Interviewer: Which surface of the target does this antibody Fv cover?

Designer: The target is an mRNA interferase from the Parcubacteria group, and the Fv lies across a helix, neighbouring strands and a loop bearing aromatic side chains. All structures and effects here come from computation, and none from experiment.

Interviewer: The target sequence is: MPHIESYPKKGDIAWCTLNPIKGHEQSGLRPCVVISGSIFNQKTGTAVVCPITSKDKKDFYFRIVVETLTVKGFIMADQIRTVDWKERVIRIDGSVSVSALQKVYGTLSVLFDTV

The starting design, numbered sequentially along each chain, is: VH: QVQLQESGPGLVAPSQSLSITCTVSGFSLTFYGVNWVRQPPGKGLEWLGMISYDGKTYYNSALKSRLSISKDNSKSQVFLKMNSLHTDDTARYYCAREFPLIMEYWGQGTTVTVSS VL: DIVLTQSPASLSASVGETVTITCRASGNIGLLLAWYQQKQGKSPQLLVYYAKMLADGVPSRFSGSGSGTQYSLKINSLQPDDFGSYYCQHLGPPKTFGGGTKLEIK

Modelled complex:
């Protein structure tokens, strides 16, 4: 598969191959939002991402909608992952709005119960 | 752009029922829920309830027995119904988009007066 | 349901002053709190969500803080446009509002 040649930037919609090691994850190509900083991504060869899904998730209140020309769904901020972007990111397909990205960070702060 | 517009009866007699329609545009009710909030004249805000994107409803516990919220996704409309009206139900009624748990976009509100 | 006790109920201040409005929750709400501004005759406008995140277009002179049961909204360098009513809200569900704070020009 072709892979991106440059590091993903914060807020990018990255198509990632996500393979479960065990249990709850699905194999396959999924759109994700890059939430880690661009400098971190460049220096480490990794990125922290949140998957985007169109599936209903019962009683989950933190659904952050993304609607672009090519991607529609919910950012699942409670399912963050670190990926090797050279191995896992196939392409970049635009970016989410600053507002959507801020909502992801806000949701993470609630999940971690930080000040 | 994201817009919400409330439409209600204006004047209603006590003991009757209230129906208010929230018409939305610029977003889909299949991705976003809608809240109902009221404000009596000169008083604070009171949350009435919401309908989530998947159709589940949640209500203010004190008003639950009198409220019903429903929607028609294809018409982009959300409906508030309140039974057994009292004069203290006189208020401005707002709808607001739910996302996620916050109310970022509000309608102008519609005033409902409950009077004999 | 969570009860929010908002204080003060009213506040007079001059342009350029810094003010703080507080909101106490009846139980731990885990940063699930928002602040709204309402100018007379207008719909409420979101200022702060998840206790400390500024909504789009809100000037940085507004800030939210707090955790657990104690939360605050701070307005630095008051501008004429900042006078009006302020409400805290537990994000629920069920959602609840504080009683409001009327901020008036001195």

Would heavy-chain E104→D/light-chain L31→Y be a gain or a loss for binding?

Designer: Heavy-chain E104 forms a salt bridge with target K103, and light-chain L31 rests against target V110 and D113. The prediction is a loss, with no reliable placement of the mutant. Aspartate may fall short of the lysine, or tyrosine may crowd the helix end.

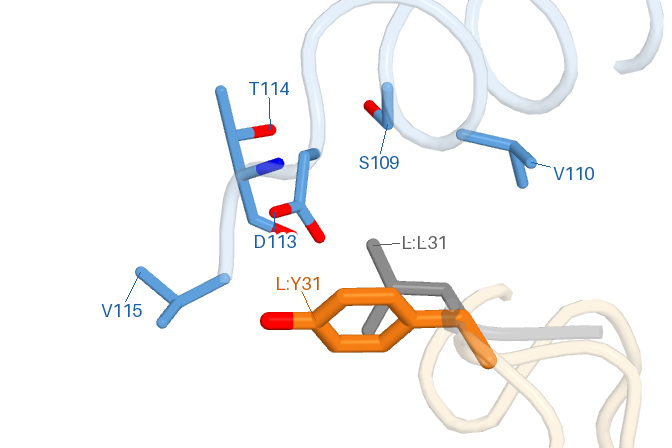
Light-chain L31→Y, with the old side chain gray, the new one orange, and target residues including V110 and D113 blue. Throughout, dashed lines are the polar contacts of just the one model drawn; the description keeps to bonds found in a majority of the models.

Interviewer: Does heavy-chain L101→Y/light-chain L31→I improve binding?

Designer: Heavy-chain L101 lies against target Y61 and F62, while light-chain L31 meets target V110 and D113. No, a regression is predicted. The binding arrangement is uncertain, so I can only suggest that the larger ring or the differently branched isoleucine fits less well than leucine.

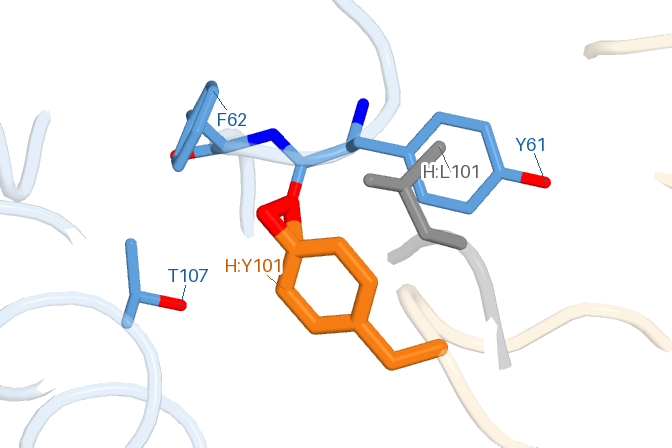
Heavy-chain L101→Y beside target Y61, F62 and T107.

Interviewer: Is complex formation favoured or disfavoured by heavy-chain T30→S/F31→N?

Designer: Heavy-chain T30 has no lasting contact, but its neighbour F31 spreads over target V65, E67, K72 and F74. Formation is predicted to be disfavoured, and no dependable complex emerges. A small polar asparagine probably cannot cover that strand surface as a ring does, though neither mutation is tested alone.

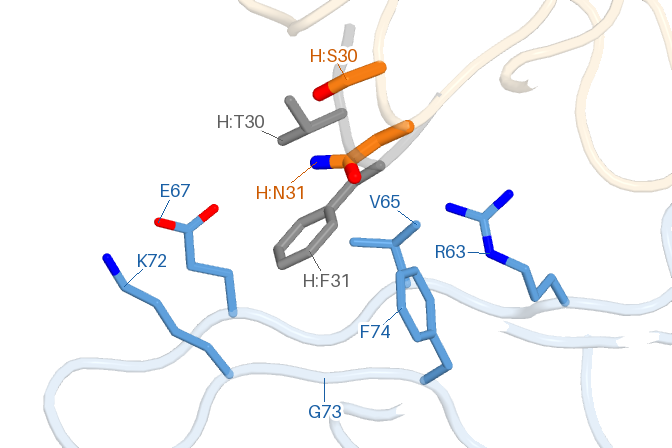
Heavy-chain T30→S/F31→N with target V65, E67, K72 and F74.

Interviewer: Does light-chain L31→Q/Y50→G hurt or help?

Designer: Both old residues touch target V110, with the leucine also reaching target D113 and the tyrosine target F62 and G106. It hurts predicted binding, leaving the fit unresolved. Removing a ring and making a leucine polar plausibly strips hydrophobic cover from the helix.

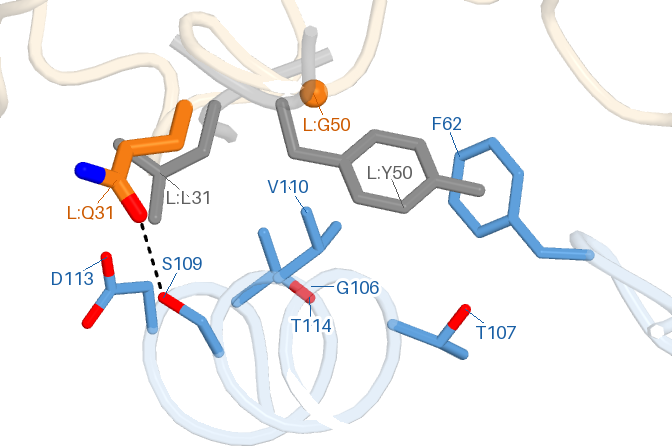
Light-chain L31→Q/Y50→G with target F62, G106, V110 and D113.

Interviewer: Would heavy-chain F31→Y/light-chain Y49→Q be a gain or a loss?

Designer: The phenylalanine covers the strand patch around target V65 and F74, and light-chain Y49, a framework residue, leans on target K103. A predicted loss, without trustworthy new contacts. The added hydroxyl may be awkward on the strands, or glutamine may support the lysine less well than a flat ring.

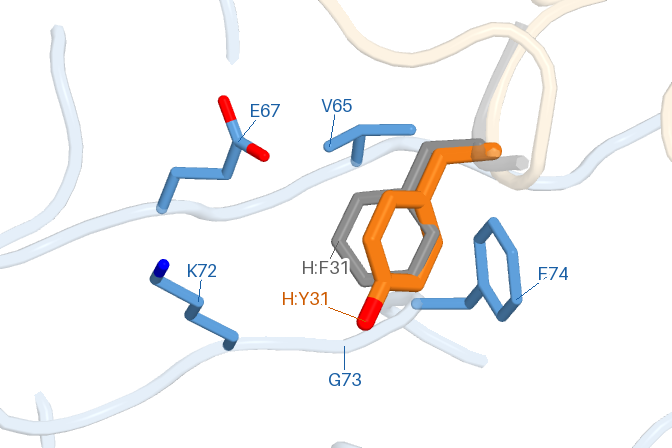
Heavy-chain F31→Y, overlaid on the baseline pose, with target V65, E67, K72 and F74.

Interviewer: Is light-chain L31→I alone an improvement?

Designer: That CDR-L1 leucine contacts target V110 and D113. No, it is a computed regression, with no settled binding position. Isoleucine is similarly hydrophobic but branches closer to the backbone, so shape seems to matter here. The starting design remains the baseline.

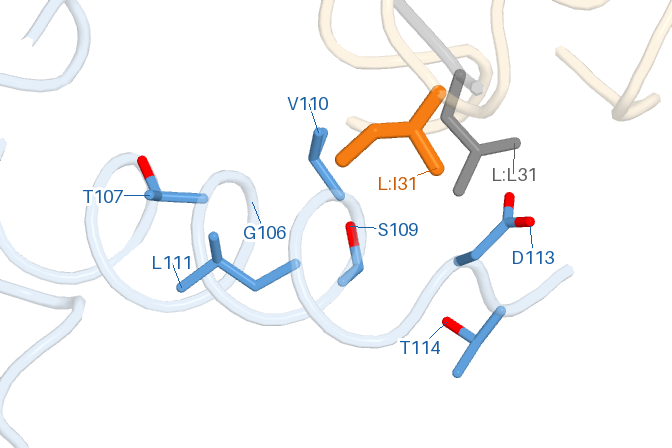
Light-chain L31→I, overlaid on the baseline pose, near target V110 and D113.

Interviewer: Is the complex favoured or disfavoured by heavy-chain F99→S/light-chain K95→R?

Designer: Heavy-chain F99, in CDR-H3, presses against target R63, I64, V65 and K103, while light-chain K95 has no consistent partner. Favoured, by prediction, and this mutant becomes the baseline. The serine hydrogen-bonds to target K103, and the arginine makes no steady contact. Heavy-chain P100 gains packing against target R63 and I64, and heavy-chain Y53 trades packing on target D56 for a hydrogen bond to its backbone. A smaller polar residue may let CDR-H3 settle closer, but the credit belongs to the pair.

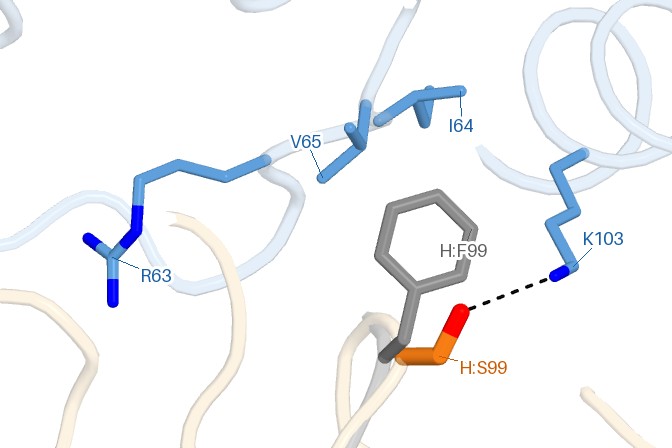
Heavy-chain F99→S among target R63, I64, V65 and K103.

Interviewer: Tell me whether light-chain Y50→T hurts or helps.

Designer: This CDR-L2 tyrosine spans target F62 in the loop and target G106 and V110 in the helix. It hurts predicted binding badly, and no convincing complex results. Threonine is probably too short to bridge those surfaces or fill the space over the glycine.

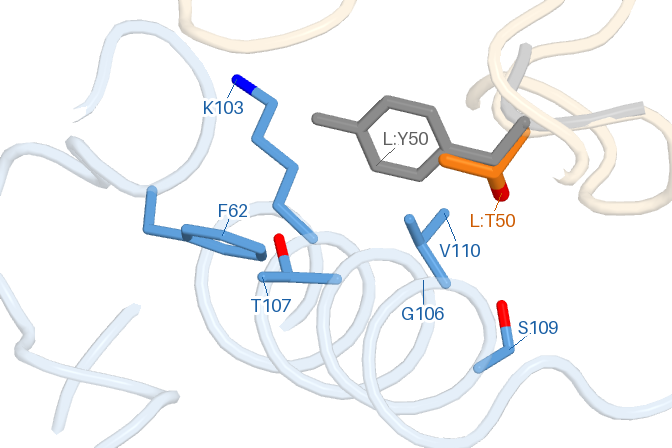
Light-chain Y50→T with target F62, G106 and V110.

Interviewer: Is light-chain K52→F a gain or a loss?

Designer: In the baseline, the lysine only grazes V115, the target's last residue. A large predicted loss, with the mutant's placement uncertain. So faint a contact doesn't explain it, though this edge may suit a flexible charged side chain better than a ring.

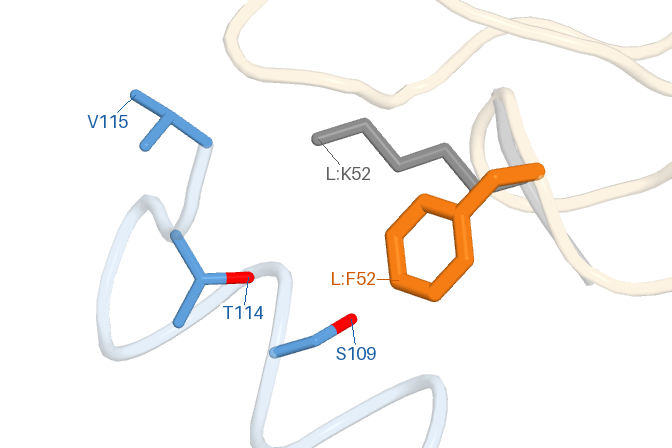
Light-chain K52→F, overlaid on the baseline pose, near target S109, T114 and V115.

Interviewer: Does heavy-chain I102→T/light-chain D56→Q represent an improvement?

Designer: The isoleucine brushes target K103, and the aspartate hydrogen-bonds to target S99. No, a severe regression is predicted, and the new contacts cannot be read reliably. The mutant may lose that bond to the helix, alter the shape of CDR-H3, or both.

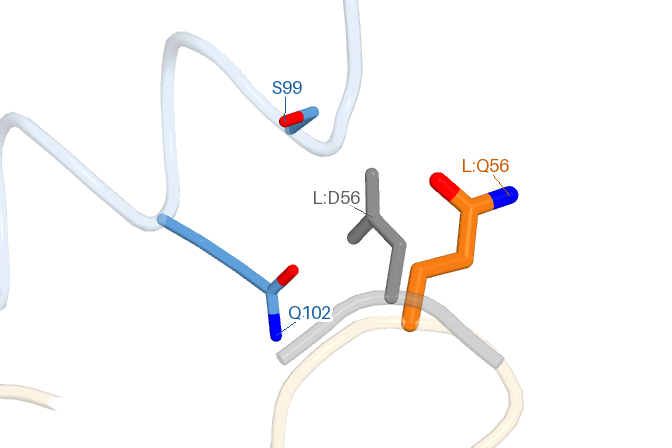
Light-chain D56→Q, overlaid on the baseline pose, beside target S99 and Q102.

Interviewer: Does heavy-chain S99→E favour or disfavour the complex?

Designer: The serine hydrogen-bonds to target K103. The modelled complex is favoured, making this the new baseline. Glutamate forms a salt bridge with that lysine, packs against target I64 and V65, and hydrogen-bonds to the valine's backbone. It seems to recover some of the original phenylalanine's reach while supplying a complementary charge.

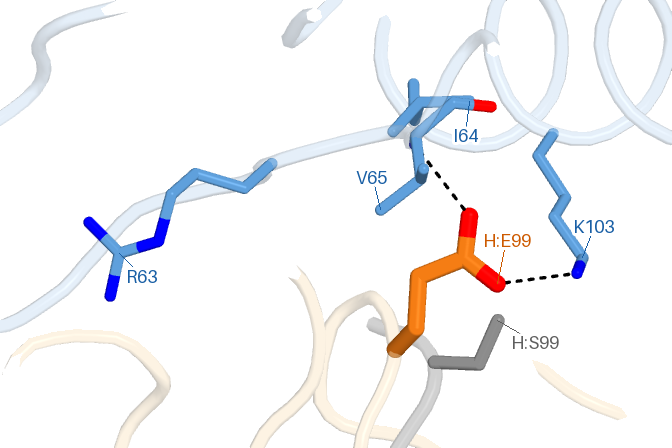
Heavy-chain S99→E with target I64, V65 and K103.

Interviewer: Does heavy-chain R97→D help or hurt?

Designer: The arginine sits close to target K103, positive beside positive. Reversing the charge hurts greatly in the prediction, and no clear binding arrangement remains. Simple repulsion would suggest the opposite. The arginine may brace the base of CDR-H3, where another acid could repel heavy-chain E99 and E104.

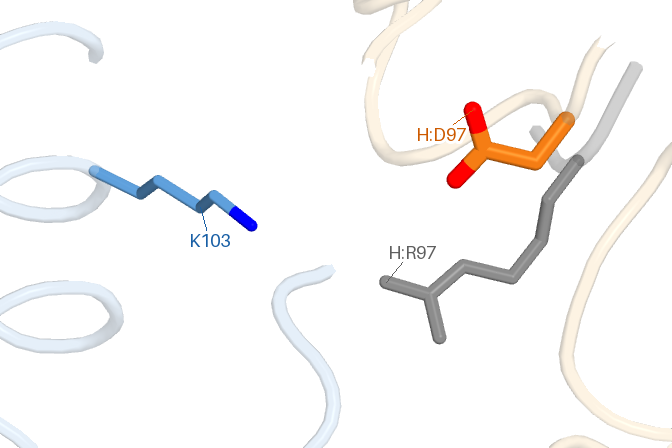
Heavy-chain R97→D near target K103.

Interviewer: Would heavy-chain S52→G be a gain or a loss?

Designer: This CDR-H2 serine has only glancing contact with target R63. A large computed loss. Glycine makes no steady contact, heavy-chain E99 loses its packing against target I64, and light-chain D56 loses its hydrogen bond to target S99. Such scattered changes suggest that a looser loop shifts how the whole Fv sits.

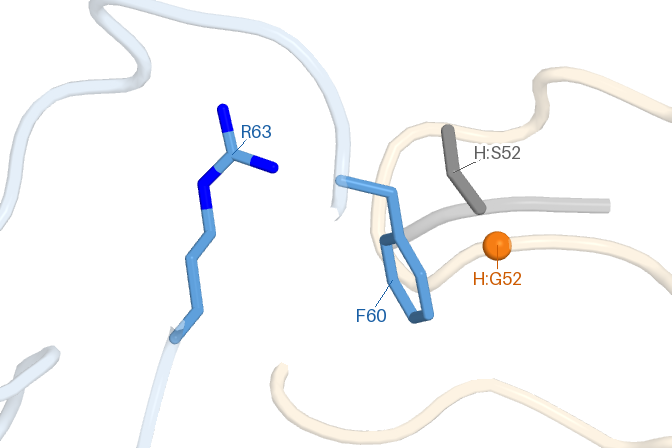
Heavy-chain S52→G with target F60 and R63.

Interviewer: Is heavy-chain Y32→I/light-chain D56→N an improvement?

Designer: The tyrosine rests on target V65, and the aspartate bonds to target S99. No, predicted binding regresses sharply, with no dependable structure to inspect. Losing either the ring or the negative charge could matter. Both amide replacements of light-chain D56 come with another mutation, so its own role stays unproven.

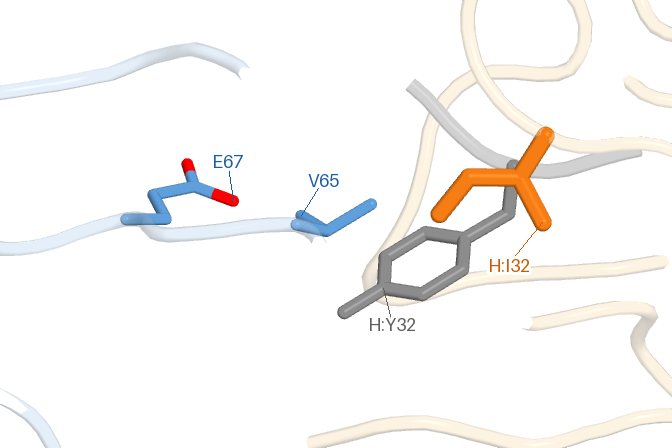
Heavy-chain Y32→I beside target V65 and E67.

Interviewer: Is complex formation favoured or disfavoured by light-chain G30→L?

Designer: The glycine skims target V110 and D113. Strongly disfavoured, according to the prediction. Leucine still only brushes the valine, while heavy-chain Y58 loses a hydrogen bond to target D59 and heavy-chain P100 loses its packing against target F62. CDR-L1 may need glycine's small size or backbone freedom to seat the antibody.

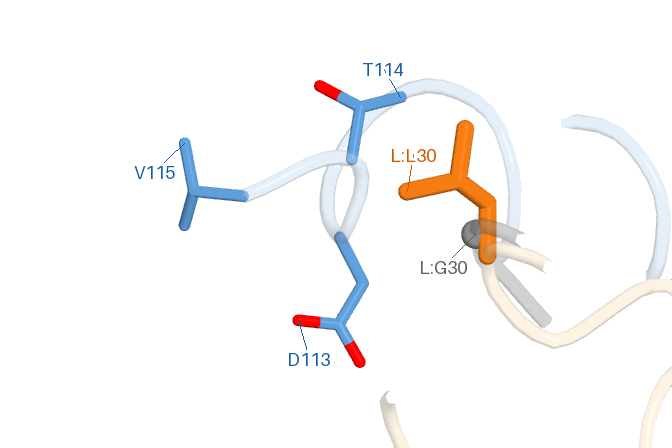
Light-chain G30→L near target D113, T114 and V115.

Interviewer: Say whether heavy-chain P100→S hurts or helps.

Designer: The proline lies against target F62, I64 and K103. It helps predicted binding, and the mutation joins the baseline. Serine sits against target F62 and R63. Heavy-chain I102 gains packing on target K103, light-chain M53 gains it on target Q102, and light-chain P93 moves from target F60 to Y61. Hydrogen bonds are lost from heavy-chain Y53 to the target D56 backbone and from heavy-chain Y58 to target D59. Releasing proline's backbone constraint may improve the overall fit enough to outweigh them.

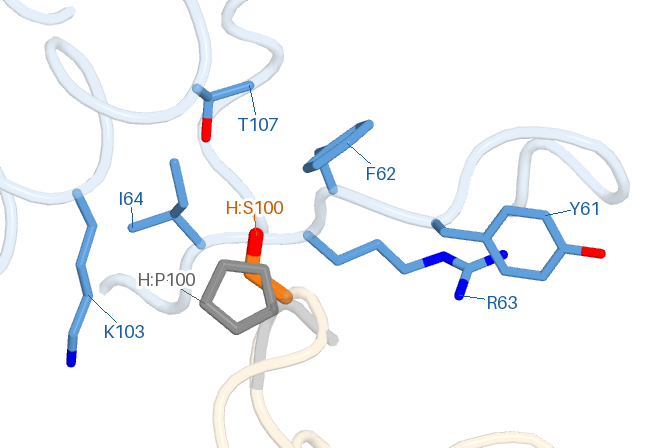
Heavy-chain P100→S with target F62, R63, I64 and K103.

Interviewer: Would heavy-chain Y53→F be a gain or a loss?

Designer: The tyrosine hydrogen-bonds to target D56 and lies against target R63 and F74. Neither one: predicted binding is about the same, so the baseline keeps tyrosine. Phenylalanine retains the packing without the hydrogen bond, which suggests that the ring does most of the work.

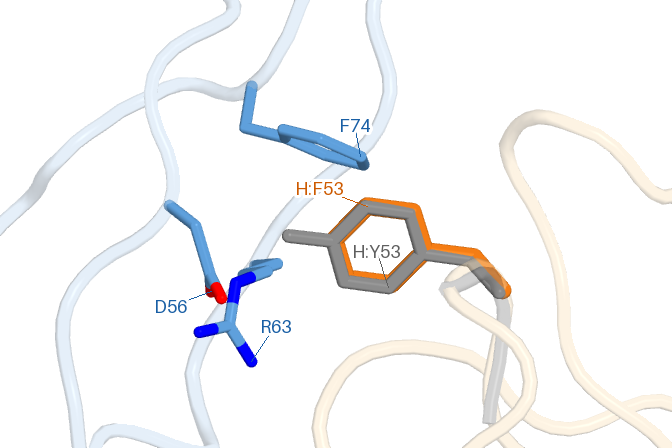
Heavy-chain Y53→F with target D56, R63 and F74.

Interviewer: Does heavy-chain S100→N improve binding?

Designer: The serine contacts target F62 and R63. No, expected binding is neither better nor worse, and serine stays. Asparagine keeps those contacts, reaches target I64, and hydrogen-bonds to target T107 and the target R63 backbone. Heavy-chain M50 and Y58 meet target F60, and heavy-chain Y53 regains its bond to the target D56 backbone, while light-chain P93 leaves target Y61. The added contacts bring no clear benefit, perhaps because burying an amide costs its bonds to water.

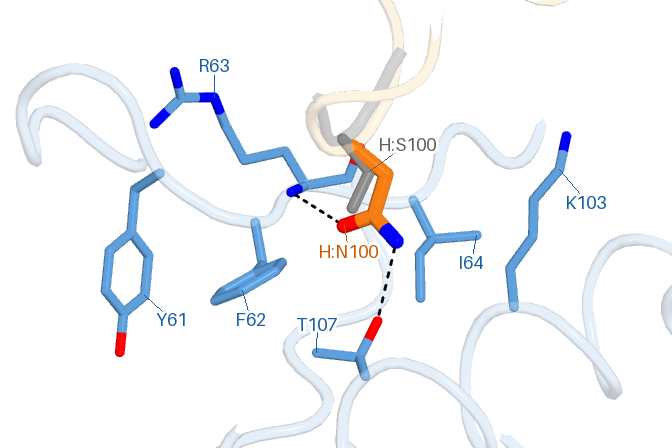
Heavy-chain S100→N with target F62, R63, I64 and T107.

Interviewer: Which design is best overall?

Designer: The one carrying heavy-chain F99→E/P100→S and light-chain K95→R. Its predicted binding is far better than the starting design's, and its interface is modelled with confidence.

Its sequence is: VH: QVQLQESGPGLVAPSQSLSITCTVSGFSLTFYGVNWVRQPPGKGLEWLGMISYDGKTYYNSALKSRLSISKDNSKSQVFLKMNSLHTDDTARYYCAREESLIMEYWGQGTTVTVSS VL: DIVLTQSPASLSASVGETVTITCRASGNIGLLLAWYQQKQGKSPQLLVYYAKMLADGVPSRFSGSGSGTQYSLKINSLQPDDFGSYYCQHLGPPRTFGGGTKLEIK

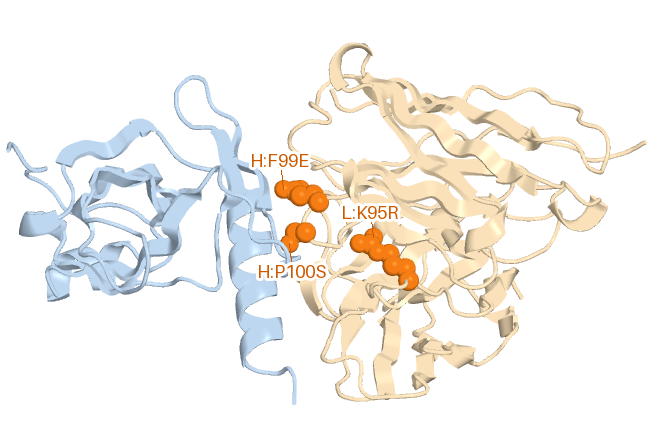
The whole final complex, with the target pale blue, the binder pale orange, and side chains that differ from the start as orange spheres.

Interviewer: What does this target want from a binder?

Designer: The predictions favour acidic partners for target K103, supplied by heavy-chain E99 and E104, with the former long enough to reach the target V65 backbone too. At heavy-chain position 100, they favour a small polar residue over proline.

Around that centre, they favour aromatic and hydrophobic cover: heavy-chain F31 and Y32 on the strands, a ring at heavy-chain position 53, heavy-chain L101 against target Y61 and F62, and light-chain Y50 and L31 on the helix. Light-chain D56 adds a hydrogen bond to target S99. Among these, single mutations best support keeping light-chain Y50 and L31.

They argue against bulk at light-chain G30, phenylalanine at light-chain K52, glycine at heavy-chain S52 and charge reversal at heavy-chain R97. Those residues hardly touch the target or even appear to repel it, yet each of these replacements carries a large predicted cost.